# Redesigning a minibinder against a Fusarium NadR/Ttd14 AAA domain-containing protein

Target, the Fusarium protein or one domain of it: MPPNANIPNIYIIGPQSTGKTTLIHKIQDDLQHWLAGTSIESPSIISEVARTLILEAQAVAEKEALQTSSWFISDRSGFDPLVYAKRYVSPQGVQDLQQLPAWIDVKDRMENALIVVCEAGTPWLMDDGVRLMPGSHDEWMAVFDDFFGLLDQVGFEYCIIPRTMLDLSERADFIRMKWNAKRESAVGNDNTGR

Starting binder: SLLAGPGIKVRIAFLAFVFYALDLIDELDDAVASSSLSSSSSSSLRRFLFEAIERALEQISASKSDEEAIKLIEEARKDVEKEVKKQ

Every structure and every gain, loss or tie described here was computed, not measured.

Round 1. The starting binder, the first template, received Y20→K, D26→G and E51→K. D26 had hydrogen-bonded to the backbone of target S17 and formed a salt bridge with target K20; E51 had grazed target M133, and Y20 had no steady partner. The variant ranked far lower. It could not be placed reliably on the target. Losing the D26 carboxylate is a plausible cause, though the replacements were not separated.

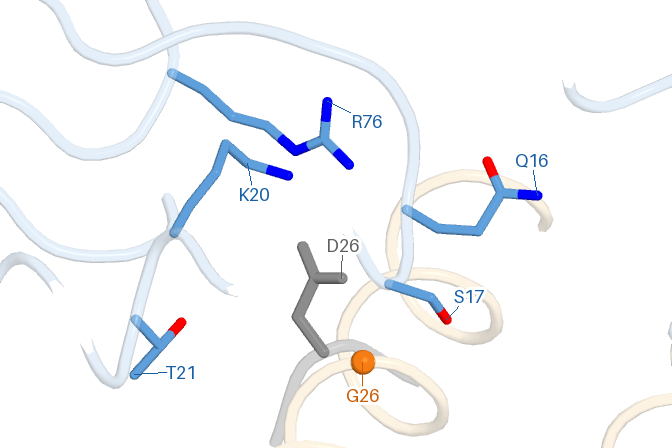
Binder D26→G near target S17, K20 and R76, with the old side chain gray, the new one orange and target residues blue. Each close-up shows one of several predicted models, with close polar atoms joined by dashes; the discussion ignores those that don't recur across predictions.

Round 2. Next came L15→R, D26→E and D30→E. L15 had rested on target Y84, A85, V89 and L97, D26 had held target S17 and K20, and D30 had touched target T21 and hydrogen-bonded to T22 and H25. This design ranked far lower. Again no dependable binding position emerged. Arginine probably suited the hydrophobic patch poorly, and the longer glutamates may have overshot their partners.

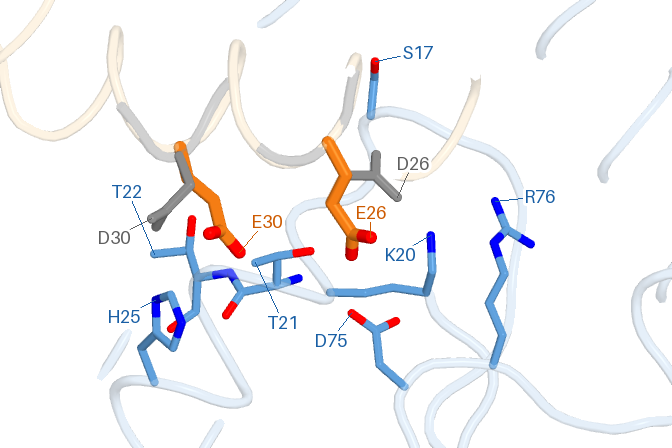
Binder D26→E and D30→E, overlaid on the earlier pose, near target S17, K20, T22 and H25.

Round 3. The replacements were R11→Q, S39→L and R46→K. R11 had touched target V89 and paired with D96, R46 had hydrogen-bonded to target S17, and S39 had no steady contact. The result ranked higher and became the template. Q11 lay against target V89 and G93, K46 brushed target L125, and L39 stayed free. A shorter, neutral residue at 11 may have fitted better, but all three shared the credit.

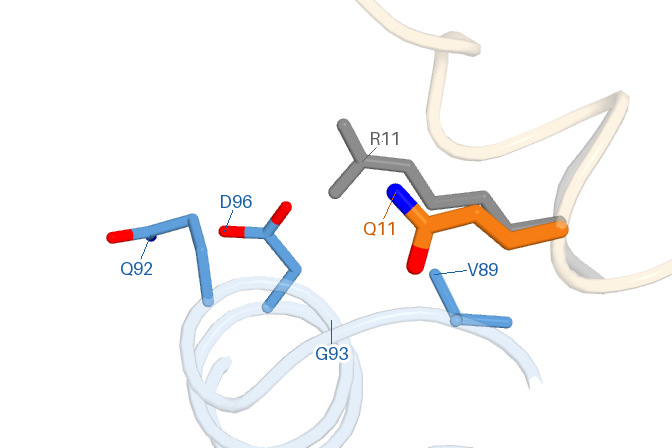
Binder R11→Q beside target V89, G93 and D96.

Round 4. Q11→K was paired with F19→Y, whose original ring had lain against target R76, D80, P81 and Y84. Q11 had touched target V89 and G93. The pair ranked lower. K11 kept only V89, while Y19 traded P81 for target A50. Either the new charge or a hydroxyl that was hard to accommodate could have been responsible.

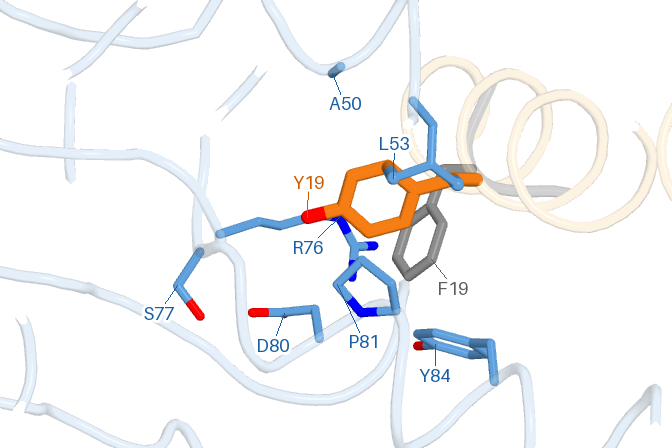
Binder F19→Y among target A50, R76, D80, P81 and Y84.

Round 5. Q11→R alone reversed an earlier replacement, removing the glutamine that met target V89 and G93. The design ranked lower. Arginine regained the salt bridge with target D96 but missed G93, and binder L57 left target Y88. Close fit apparently mattered more here than charge pairing; exposed salt bridges often contribute little.

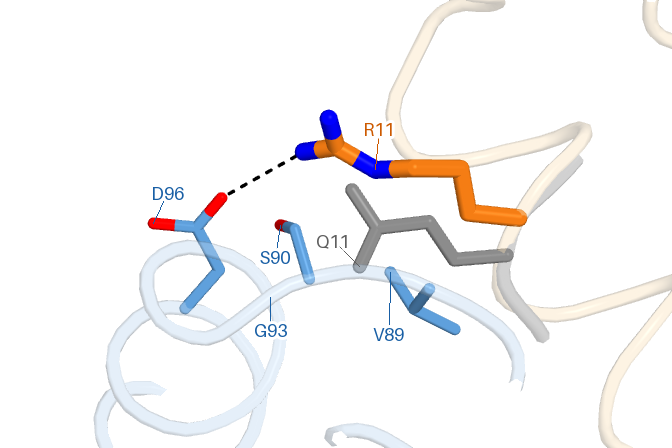
Binder Q11→R near target V89, G93 and D96.

Round 6. L22→T and E27→K altered a leucine seated on target Q16 and Y84 and a glutamate with no steady partner. Together they ranked lower than the template. T22 hydrogen-bonded to target R76 but lost Y84, K27 grazed target T21, and binder V18 left target Y88. The hydrogen bond probably did not repay the lost hydrophobic packing.

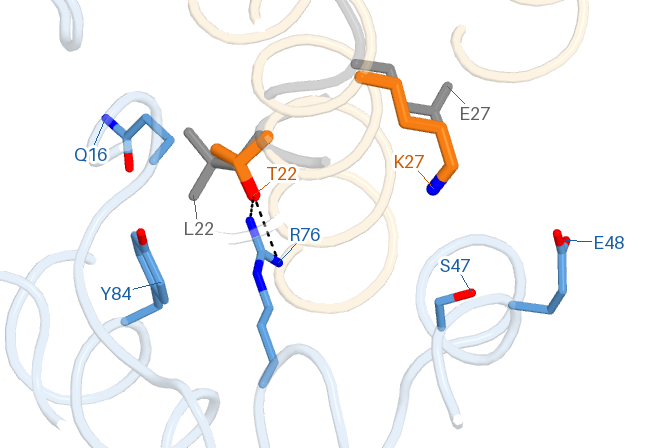
Binder L22→T and E27→K near target Q16, E48, R76 and Y84.

Round 7. This round combined L22→V, D30→A and S43→A. L22 had touched target Q16 and Y84, D30 had engaged target T21, T22 and H25, and S43 had hydrogen-bonded to target D128. The variant ranked far lower. V22 kept its partners, A30 kept only T21, and A43 met target V130, while binder F14 and I53 both left target Y88. Valine may have underfilled its site, though the lost hydrogen bonds could also have mattered.

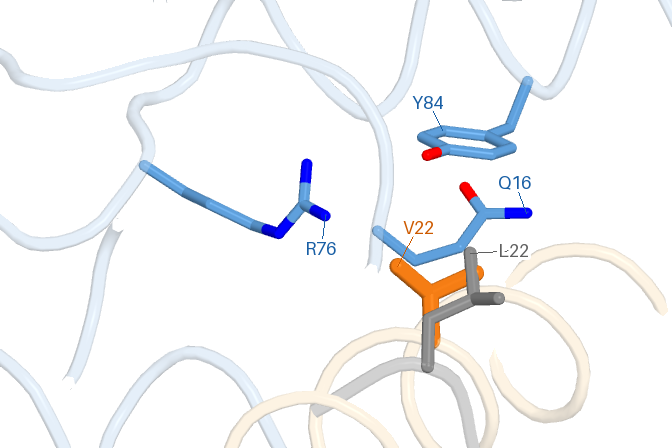
Binder L22→V beside target Q16, R76 and Y84.

Round 8. F19→I by itself removed the ring lying against target R76, D80, P81 and Y84. It ranked higher and was carried forward. I19 touched just P81 and Y84, and binder I25 reached target Q16. The smaller side chain probably covered the hydrophobic part of this site without crowding its charged edge.

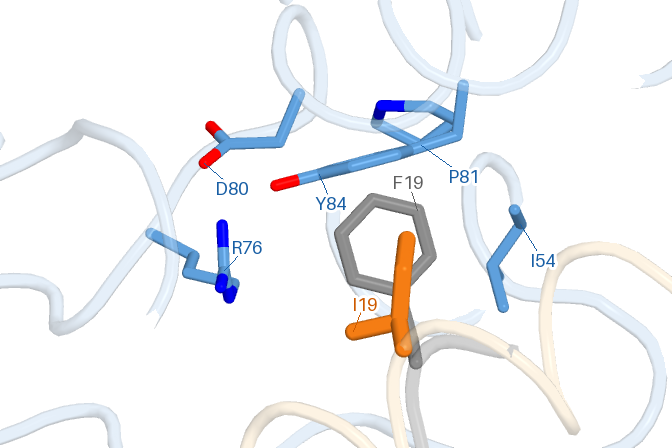
Binder F19→I among target R76, D80, P81 and Y84.

Round 9. The new template received L22→Q, S43→A and E81→D. L22 had sat on target Q16 and Y84, S43 had skimmed target D128 and V130, and E81 had no steady contact. The combination ranked far lower. Q22 lost Y84, binder V18 lost target Y88, and neither A43 nor D81 found a partner. Weaker packing on the tyrosines was a likely cause.

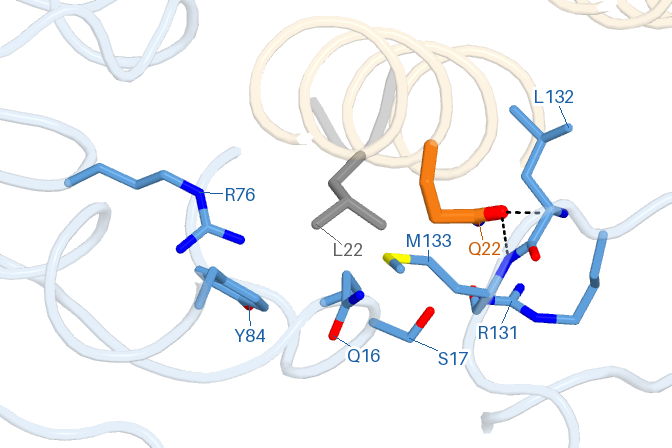
Binder L22→Q near target Q16, R76, Y84 and M133.

Round 10. L22→Q was then tested alone, replacing the leucine against target Q16 and Y84. It too ranked far lower. Glutamine retained both neighbours, although binder L3 left target V89 and binder D30 left target T21. This replacement was thus costly by itself, probably because it buried a polar amide where hydrocarbon had been.

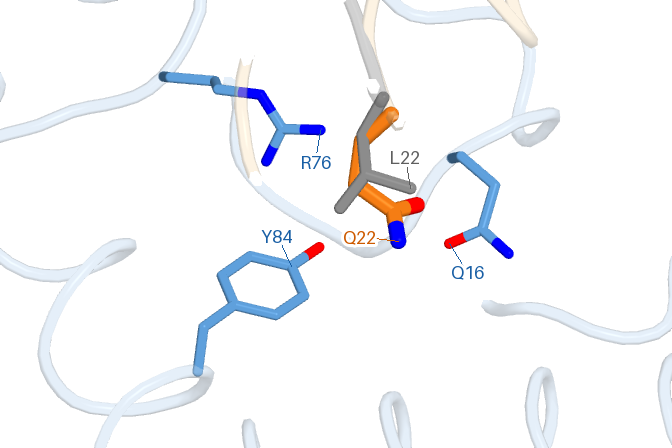
Binder L22→Q beside target Q16, R76 and Y84.

Round 11. S1→Q, L3→F and L15→V came together. S1 had grazed target V89, L3 had rested on it, and L15 had covered target Y84 and A85. The design ranked far lower. Q1 lost contact, F3 only brushed V89, and V15 kept its partners while adding target P81. The contacts did not clearly explain so large a drop, though valine's weaker preference for helices may have contributed.

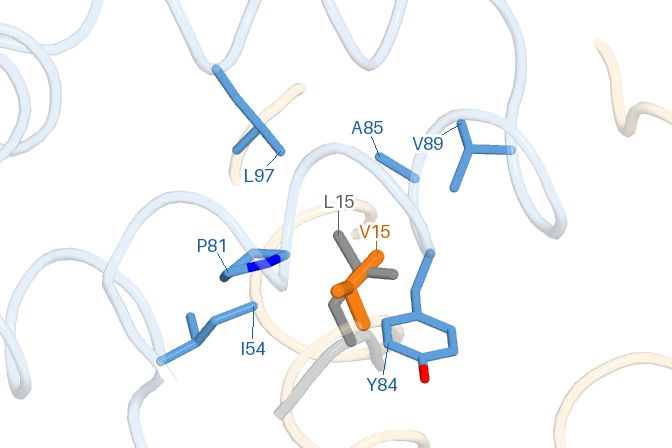
Binder L15→V among target P81, Y84, A85 and V89.

Round 12. E27→K replaced an acid close to target E48, and R77→F replaced a residue that by then had no steady contact. Ranking higher, this pair became the template. K27 lightly touched target T21 and E48, F77 lay against target R51, and binder E81 formed a salt bridge with R51. Relief of repulsion, better packing around the arginine, or both could explain the gain.

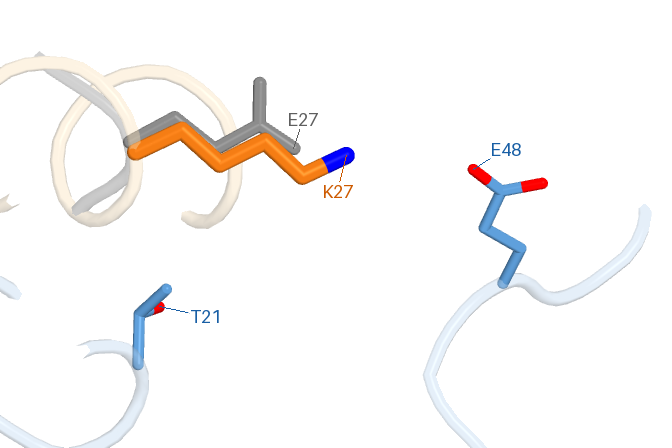
Binder E27→K near target T21 and E48.

Round 13. L22→Q was applied to this template, where the leucine still met target Q16 and Y84. The variant ranked far lower. The binder adopted a different pose, with Q22 leaving Y84 and hydrogen-bonding to the backbone of target L132 and M133. Those bonds apparently could not substitute for the original hydrophobic fit.

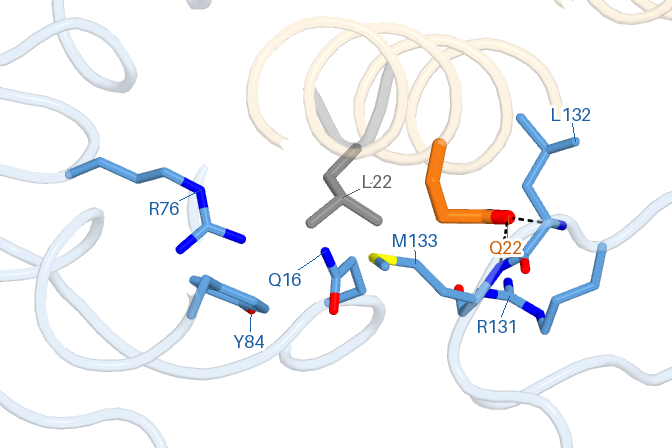
Binder L22→Q near target Q16, Y84, L132 and M133.

Round 14. K46→Y and E81→A removed a positive charge near target R131 and a salt bridge to target R51, respectively. The design ranked about level with the template, which was retained. Y46 settled on target V130 and R131, and binder L39 reached V130, but A81 had no partner and binder F77 left R51. The gains and losses may have cancelled.

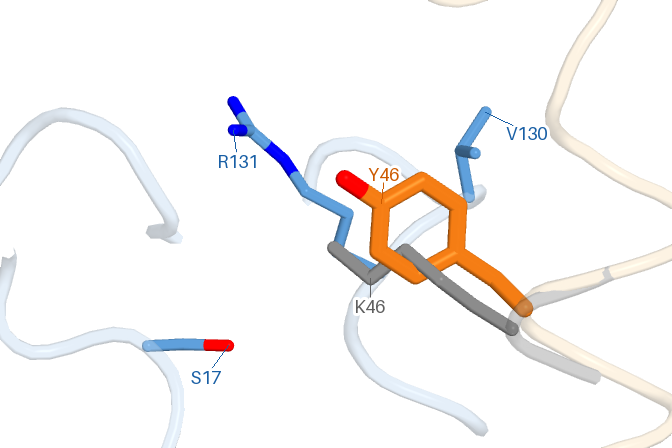
Binder K46→Y beside target V130 and R131.

Round 15. I25→S and R47→W replaced an isoleucine resting on target Q16 and an arginine grazing target V130. The result ranked far lower. S25 only skimmed target S17, W47 lay on target M133 and P134, and binder D30 lost target T21, T22 and H25. Removing hydrophobic support or adding tryptophan's bulk may have unseated this end of the first helix.

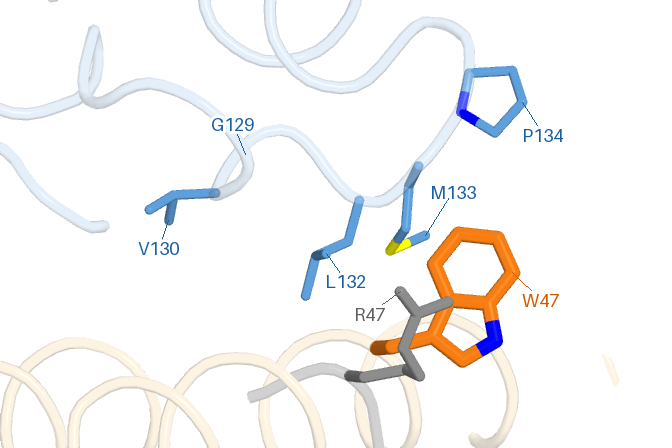
Binder R47→W near target V130, M133 and P134.

Round 16. The replacements were I8→L, D30→A and K78→D. I8 had touched target D96, D30 had engaged target T21, T22 and H25, and K78 had no steady partner. This variant ranked higher and took over as template. L8 brushed target D96, L97 and L100, A30 kept T21, and D78 formed a salt bridge with target R51. Binder I12 and D23 also reached target L97 and V49, respectively. The charge reversal plausibly helped, though it was not isolated, and the D30 hydrogen bonds appeared dispensable in this setting.

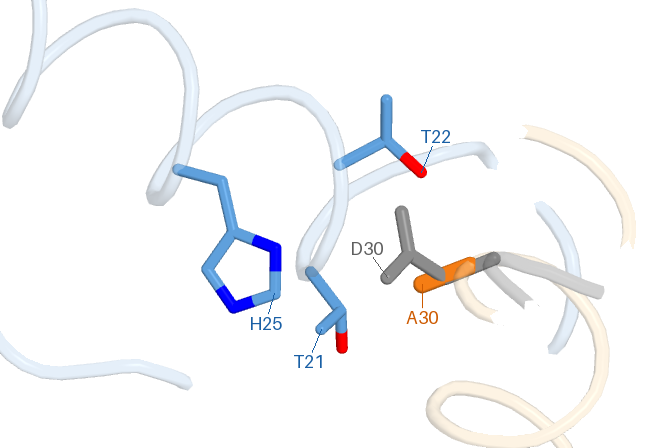
Binder D30→A beside target T21, T22 and H25.

Round 17. L22→Q was combined with V32→Y and S42→A. Of the old residues, only L22 had steady contacts, with target Q16 and Y84. The design ranked far lower. Q22 lost Y84, binder I19 lost target P81, and Y32 and A42 found no partners. Given the earlier single replacements, glutamine was the likeliest cause.

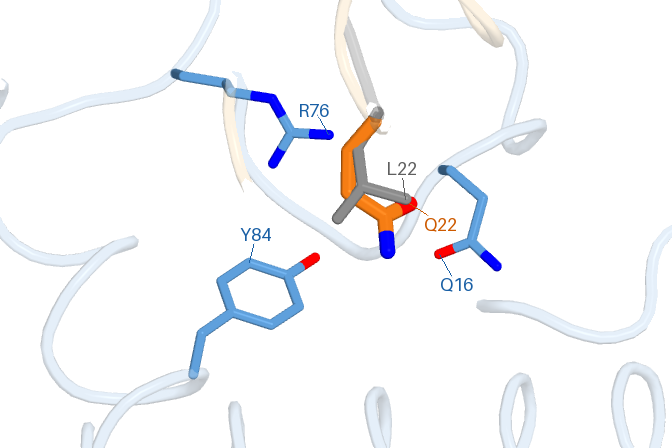
Binder L22→Q near target Q16, R76 and Y84.

The best design came from round 16 and ranked far higher than the start, with a confidently predicted interface. It carried I8→L, R11→Q, F19→I, E27→K, D30→A, S39→L, R46→K, R77→F and K78→D.

Final binder: SLLAGPGLKVQIAFLAFVIYALDLIDKLDAAVASSSLSLSSSSSLKRFLFEAIERALEQISASKSDEEAIKLIEEAFDDVEKEVKKQ

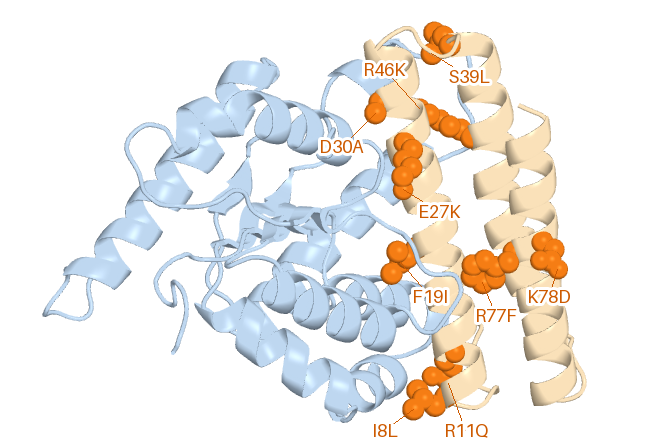
The final complex, with the target pale blue, the binder pale orange and side chains that differ from the start as orange spheres.

The predictions favor a hydrophobic binder face against target P81, Y84, A85, Y88 and V89, built from F14, L15, V18, I19 and L22, with I53 and L57 also covering Y88. Leucine at 22 had the strongest support, since every variant replacing it ranked lower. Single replacements also favored isoleucine over phenylalanine at 19 and neutral glutamine over arginine at 11.

Around that core, the predictions favor binder I25 and F50 against target Q16, D26 facing target S17, K20 and R76, lysine at 27 near target E48, and F77, D78 and E81 around target R51. These preferences are less certain, resting on grouped replacements or modelled contacts alone. They also argue against polar or smaller residues at 22, probably against disturbing L15, I25 or D26, and against giving up close packing merely to gain a hydrogen bond or salt bridge.